Scientist: The target is a bacterial formyl transferase N-terminal domain-containing protein, and the starting design is a 77-residue minibinder.

Target: MKVLLLGPVGSPLVSIIRDSYCEPIEFEDKIDKQFLVNRTIDFVVSYRYRHILAKDIIDYLNGKIINLHISFLPWNRGSDPNLWSFLEDTPKGVTIHHIDEGIDTGDIIAQKQLYFDPEIDTLTTSYLTLNKEIVSLFNQYWPRIMCGESQRHKQHNSGSFHRTKDKKEFEFLLKNTGWNTPVRELIGKALLNCKKHE

Starting design: MKNEVKLLSLRIRLEPDPEVGEGAERLVVDYEARVGRRRIEVLGISFAGTNDPEIIEREVRKTVAHMAREYEAEEEQ

Predicted structure:
């Protein structure tokens, strides 16, 4: 089975796919349906991929298309999920889900919730842990996913969604140490205005 | 109007961890809550980063609080 890995090349998922007797193919640029046809791609795994997949691609793959996301969906769909999980003090973790037409809205296959210690964790340490855990979760679930035997759970609450530009209001919190900012300095900073439903 | 929130049950259990192998275990959390007239049941959430039941309960209560605010937003539509 040919598995297209969408995202930065040098992926830790390559060995997991190869060890399941699949052929991993890495690609980080935009694709179209013809790209999949020409290379006889059987399955798509998206991890840190920066382009939107068109509906015809999703329909062509017929459910054989998943994403690895470093949030606890339905919270923190979209950009900067690590940062927003602290800013809004939401559940944190990692999710494997089917790709549908929305941004991180497809049915959930597997999740793991994670706790980060405000006394020791930074954006850097939490990011490294999230990526380690999503790779571990993929290793655990990939054998069932590749055979079409995985469970699916609909996302049924609204959660949260953020665009890349939404963090601009909070970037001042990172001015001193950037990604080494202690998470305790971020926790809840967006909640001071969290009555957004008014 | 804010929905009343009550955590009805919380169970923290251990299951074999297939990623680590022989004798290894992982934490799994089940909980039930009431948010206004709604009953929420969440089963089988794999949980890591702490084994402290007080911290886990606090994180579950935060989760339920987020759900409650979302339900309030839906009801005001």
């Amino acid at each position: 089975m040919k598995v297209l890995l969408l995202g930065p090349v040098g992926s830790p998922l390559v060995s997991i796919i190869r060890d399941s007797y699949c052929e991993p193919i890495e690609f980080e640029d935009k694709i179209d349906k013809q790209f999949l046809v020409n290379r006889t791609i059987d399955f798509v795994v998206s991890y840190r991929y920066r382009h939107i997949l068109a509906k015809d691609i999703i329909d062509y793959l017929n459910g054989k298309i998943i994403n690895l996301h470093i949030s606890f969906l339905p919270w923190n769909r979209g950009s900067d999920p690590n940062l927003w999980s602290f800013l809004e003090d939401t559940p944190k973790g990692v999710t494997i889900h089917h790709i549908d037409e929305g941004i991180d809205t497809g049915d959930i296959i597997a999740q793991k919730q994670l706790y980060f210690d405000p006394e020791i964790d930074t954006l850097t340490t939490s990011y490294l842990t999230l990526n380690k855990e999503i790779v571990s979760l993929f290793n655990q679930y990939w054998p069932r996913i590749m055979c079409g035997e995985s469970q699916r759970h609909k996302q049924h609450n609204s959660g949260s969604f953020h665009r890349t530009k939404d963090k601009k209001e909070f970037e001042f919190l990172l001015k001193n140490t950037g990604w080494n900012t202690p998470v305790r300095e971020l926790i809840g900073k967006a909640l001071l205005n969290c009555k957004k439903h008014e | 109007m804010k929905n009343e929130v009550k955590l009805l049950s919380l169970r923290i259990r251990l299951e074999p961890d297939p990623e680590v192998g022989e004798g290894a275990e992982r934490l799994v959390v089940d909980y039930e809550a009431r948010v206004g007239r709604r009953r929420i049941e969440v089963l089988g959430i794999s949980f890591a980063g702490t084994n402290d039941p007080e911290i886990i309960e606090r994180e579950v209560r935060k989760t339920v609080a987020h759900m409650a605010r979302e339900y309030e937003a839906e009801e005001e539509q």

How does the binder sit?

Colleague: Its third strand pairs with a target strand, the backbones of binder S46 and A48 hydrogen-bonding to target Q113 and Y115. Its helix lies across target W75 and the loop from D89 to P91, while binder P18 and E19 reach target Q140. All structures and binding effects here are predictions, not experimental measurements.

Scientist: The first step is A48P, in that paired strand. What happens?

Colleague: It is far inferior by the score, and no reliable binding mode emerges. Proline lacks a backbone amide hydrogen and distorts strands, which probably breaks the pairing with target Q113 and Y115.

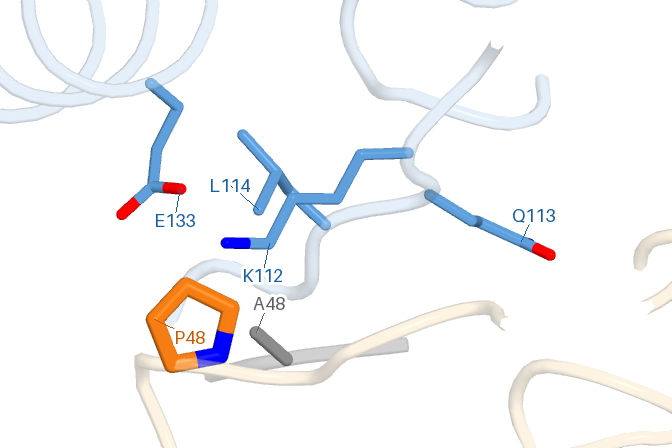
A48P near target K112, Q113 and L114, with the old side chain gray, the new one orange and target residues blue. Only one of the repeated predictions is pictured each time, with dashes for its possible hydrogen bonds; only those that persist from model to model count as bonds in the text.

Scientist: Next door, binder F47 rests against target Q113 and Y115. What about F47M?

Colleague: The score is essentially unchanged, so the parent sequence stays. Methionine keeps Q113 but loses Y115, and binder P18 leaves target Q140. A sizeable nonpolar side chain apparently can stand in for the ring.

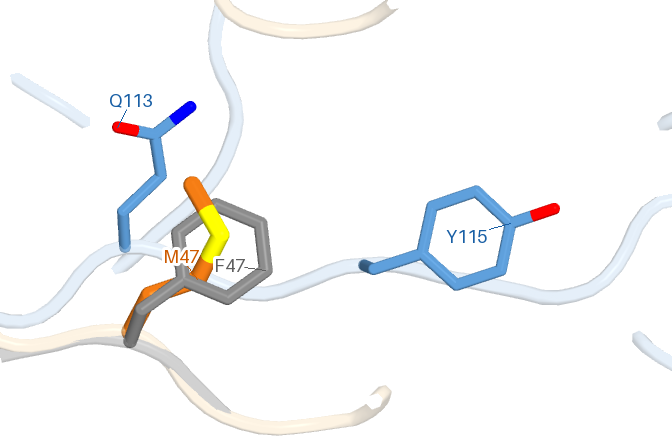
F47M beside target Q113 and Y115.

Scientist: In the binder's helix, E59 touches target Y115, while A73 has no consistent partner. How does E59H/A73Q fare?

Colleague: It underperforms badly in silico, with no dependable placement on the target. Histidine may fit poorly beside Y115, but either edit could be responsible.

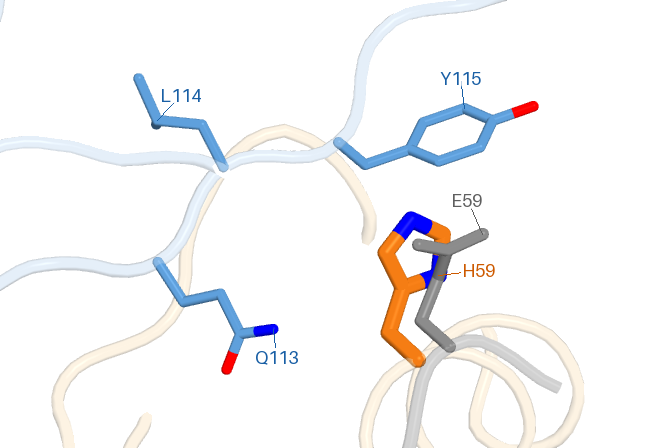
E59H near target Q113, L114 and Y115.

Scientist: And F47A, at the strand position touching target Q113 and Y115?

Colleague: That is expected to be a much weaker binder, and its position is uncertain. Since methionine is tolerated, alanine probably leaves too little bulk to cover the target strand or support the binder's fold.

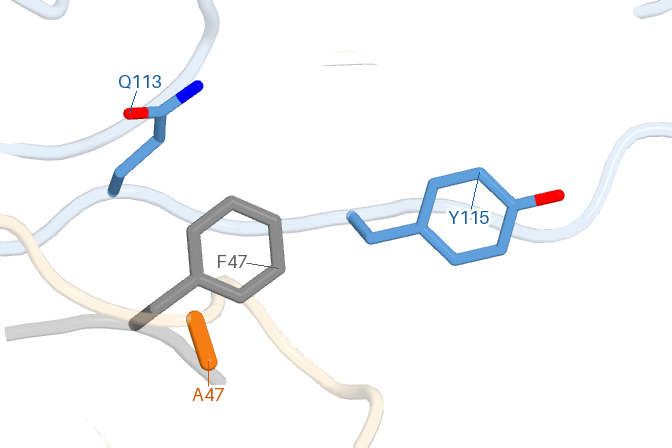
F47A, overlaid on the earlier design's pose, with target Q113 and Y115.

Scientist: What does E59R do to the helix's contact with target Y115?

Colleague: It is computed to be highly unfavorable, leaving no credible complex. Arginine is longer than glutamate and reverses the charge, and either difference could be the trouble.

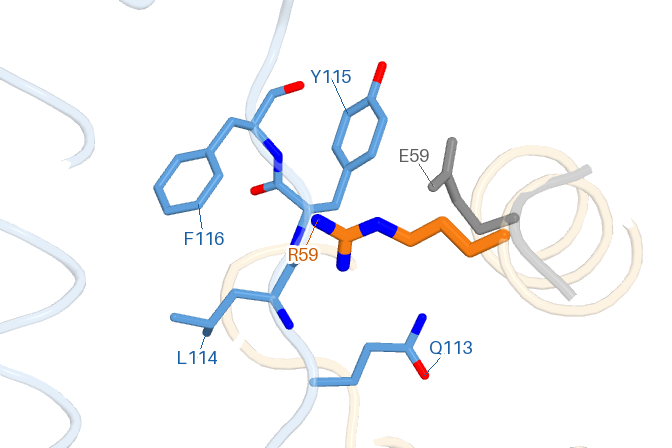
E59R, overlaid on the earlier design's pose, near target Q113, L114 and Y115.

Scientist: Binder A48 pairs with target Q113 and Y115 through its backbone. How about A48R?

Colleague: Arginine is far inferior by the score, and the binder finds no convincing placement. The backbone can still donate a hydrogen bond, so I suspect crowding or repulsion near target K112.

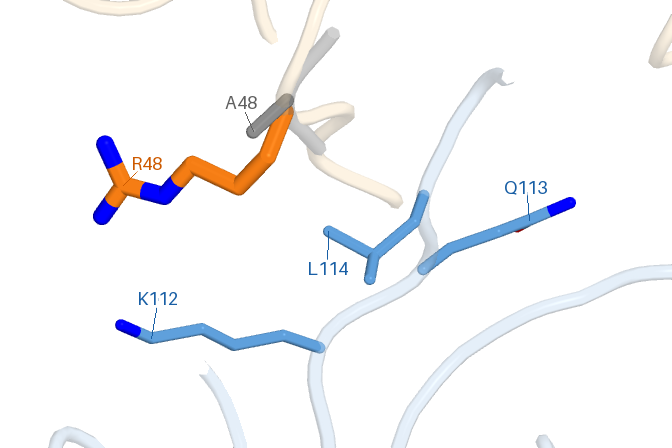
A48R near target K112, Q113 and L114.

Scientist: Along the helix, binder E70 hydrogen-bonds to target W75 and the backbone of G159. What comes of E70D?

Colleague: It outperforms in silico and becomes the parent sequence. Aspartate keeps those bonds and also touches and hydrogen-bonds to target N157. Binder Y71 now meets target N157, binder E74 bonds to the backbone of target S158, and binder T63 bonds to target Q113. The shorter acid probably lets the helix settle closer.

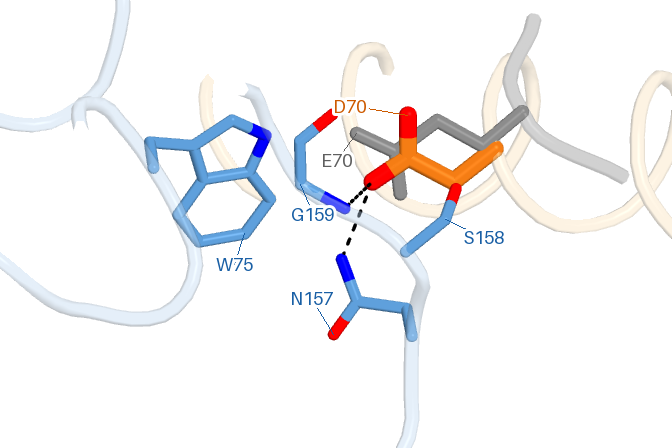
E70D among target W75, N157, S158 and G159.

Scientist: Then comes F47D/K62M. Binder F47 covers target Q113 and Y115, and helix residue K62 forms a salt bridge with target D89.

Colleague: The pair is computed to be very unfavorable, with no trustworthy binding mode. Aspartate puts charge at a nonpolar position, and methionine cannot form the salt bridge. Either could explain it.

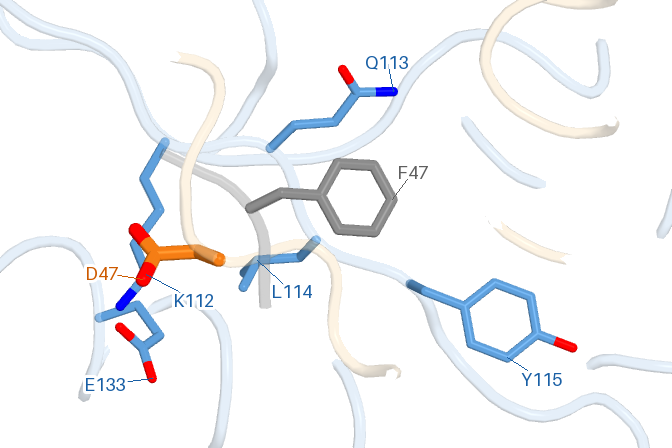
F47D, overlaid on the earlier design's pose, near target Q113, L114 and Y115.

Scientist: What about K62E alone, at that bridge to target D89?

Colleague: A much weaker binder is expected, and the complex is poorly defined. Glutamate would face another acid, likely turning attraction into repulsion.

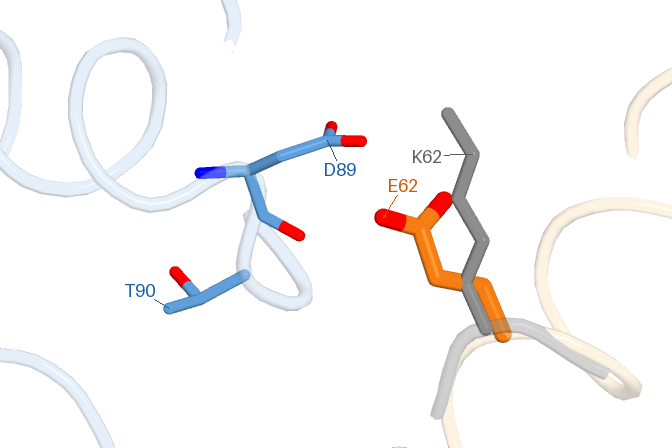
K62E, overlaid on the earlier design's pose, with target D89 and T90.

Scientist: Binder E59 still touches target Y115, and A73 still lacks a regular partner. How does E59V/A73R do?

Colleague: It is superior by the score, and both edits join the parent sequence. V59 only grazes target Q113 and Y115, while R73 hydrogen-bonds to target S158 and the backbone of G159. Binder T63 loses touch with target W75. Compact valine may fit where histidine and arginine struggle, and R73 has the reach for the loop, but neither edit can be credited separately.

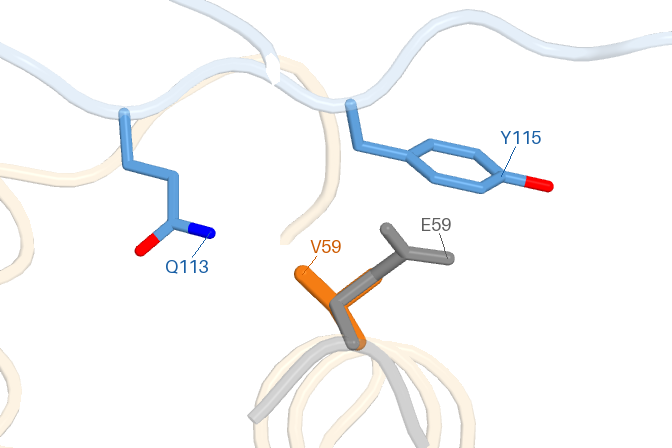
E59V beside target Q113 and Y115.

Scientist: Just past the paired strand, binder G49 brushes target Y115. What does G49N give?

Colleague: It underperforms by a wide margin in silico. Asparagine bonds to the backbone of Y115, binder A48 gains contact with target K112, and binder V59 leans on target Q113 and Y115. But binder A48 loses its backbone bond to Y115, binder F47 leaves that residue, and binder E19 loses its bond to target Q140. The new side chain seems to pry the strand pairing apart.

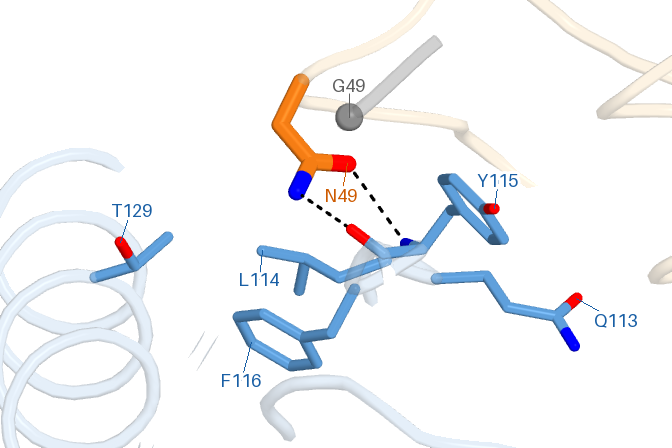
G49N near target L114, Y115 and F116.

Scientist: Consider T50V/H66L. Binder loop residue T50 touches target Y115. Helix residue H66 lies against target W75, T90 and P91 and bonds to the backbone of D89.

Colleague: That is far inferior by the score. Both replacements keep the nonpolar contacts, but leucine cannot make the D89 bond. Binder D70 also loses its bond to target W75, binder R73 its bond to target G159, and binder E74 its snug contact with target S158. The helix's polar network may be unravelling, though T50V could contribute too.

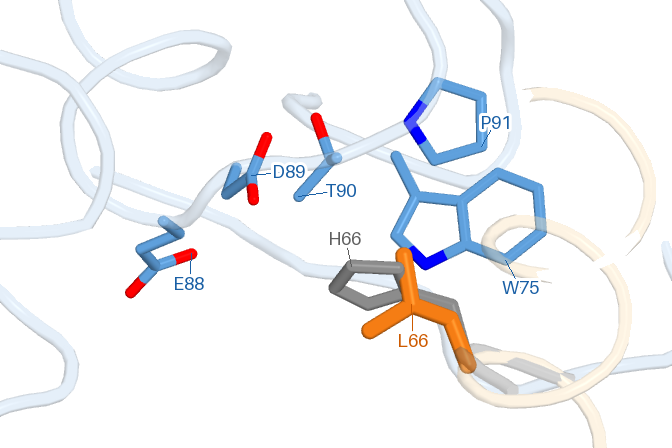
H66L among target W75, D89, T90 and P91.

Scientist: Binder D70 bonds to target W75 and G159 and touches N157. What about D70Y?

Colleague: It is computed to be unfavorable. Tyrosine lies against target N157 and S158 and bonds to the backbone of H156, but gives up the W75 and G159 bonds. Binder E74 loses its bonds to target S158, and binder E19 its bond to target Q140. A short acid apparently suits this polar spot better than a large ring.

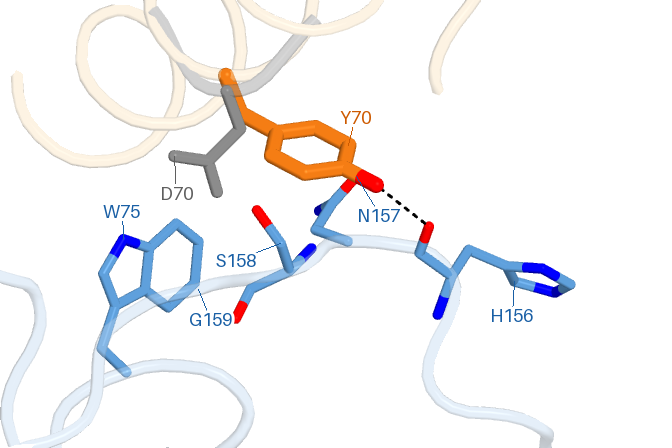
D70Y near target W75, H156, N157, S158 and G159.

Scientist: Binder E19, in a loop, touches target N139 and Q140 and bonds to the latter's backbone. Helix residue I55 touches target Y115. How does E19A/I55Y fare?

Colleague: It is expected to bind far more weakly, with no reliable placement. Alanine removes a polar contact and tyrosine may crowd Y115, but their effects cannot be separated.

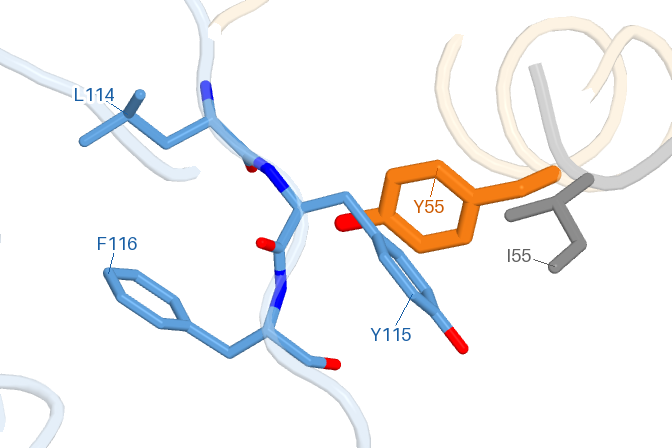
I55Y, overlaid on the earlier design's pose, near target L114, Y115 and F116.

Scientist: In the strand, binder S46 touches target K112 and pairs with the backbone of Q113. And S46Q?

Colleague: It is expected to be a stronger binder and becomes the parent sequence. Glutamine keeps both interactions and adds a hydrogen bond to target Q140, although binder R73 loses its bond to target G159. The longer side chain likely links the paired strand to the target's helix.

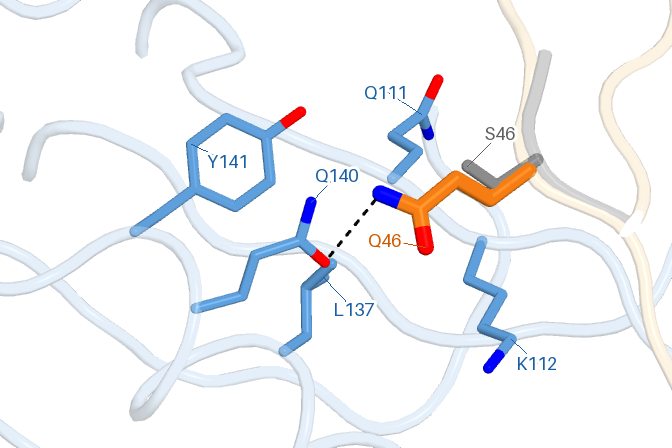
S46Q near target K112, L137, Q140 and Y141.

Scientist: What happens with T50R, where the binder's loop meets target Y115?

Colleague: It underperforms severely in silico. The binder moves, and arginine finds no lasting partner. A long, charged side chain may not fit where threonine does.

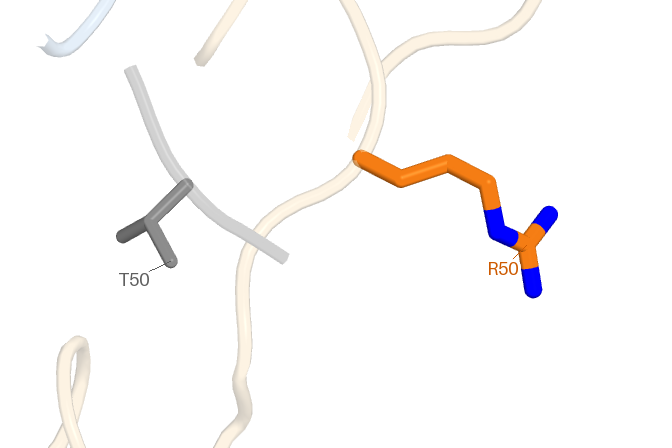
T50R, with the old binder overlaid on the new pose and no target residue near enough to draw.

Scientist: Binder E19 now just rests against target Q140. What about E19K?

Colleague: Lysine is computed to be strongly unfavorable. The binder sits differently, and K19 has no consistent target contact. Charge reversal may matter, but the modest contact lost does not explain so large an effect.

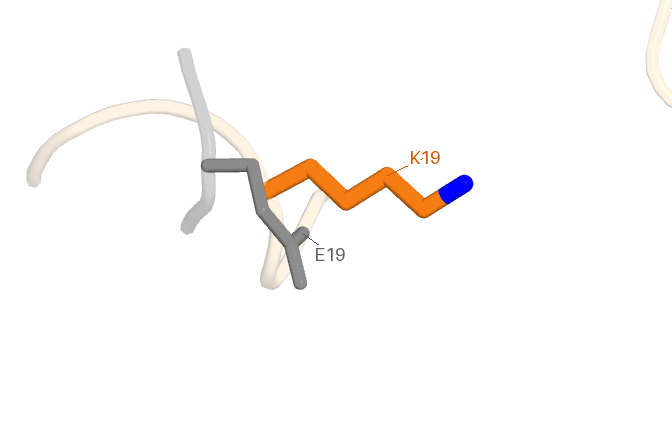
E19K, with the old binder overlaid on the new pose and no target residue near enough to draw.

Scientist: Which design is best overall?

Colleague: The one carrying S46Q/E59V/E70D/A73R. It is far superior to the start by the score, and its interface is predicted with confidence, although V59 and R73 are not among its steady contacts.

Final design: MKNEVKLLSLRIRLEPDPEVGEGAERLVVDYEARVGRRRIEVLGIQFAGTNDPEIIERVVRKTVAHMARDYEREEEQ

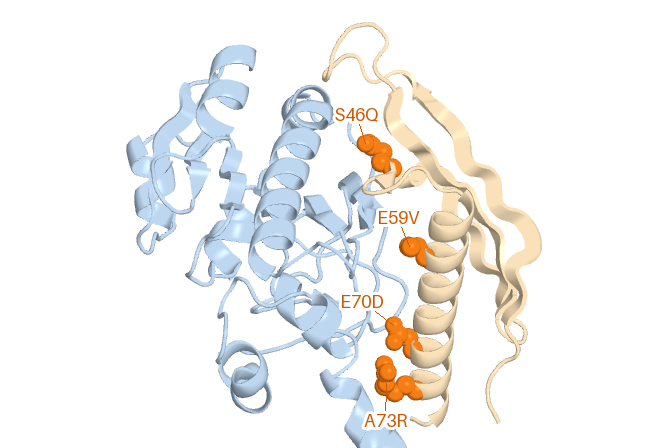
The final complex, with the target pale blue, the binder pale orange and side chains that differ from the start as orange spheres.

Scientist: So what does this target want from a binder?

Colleague: The predictions favor an intact strand pairing with target Q113 and Y115. On the binder, that means glutamine at 46 to reach target Q140, a large nonpolar residue at 47, alanine at 48 and glycine at 49. Around target Y115, they favor keeping binder T50 and I55 and avoiding arginine at 50 or 59.

Along the binder's helix, they favor lysine at 62 facing target D89 and a short acid at 70 bonding to target W75, N157 and G159, supported by binder H66, Y71 and E74. They disfavor charge reversal at binder 19 or 62, a large ring at 70, and new contacts that cost the existing backbone hydrogen bonds.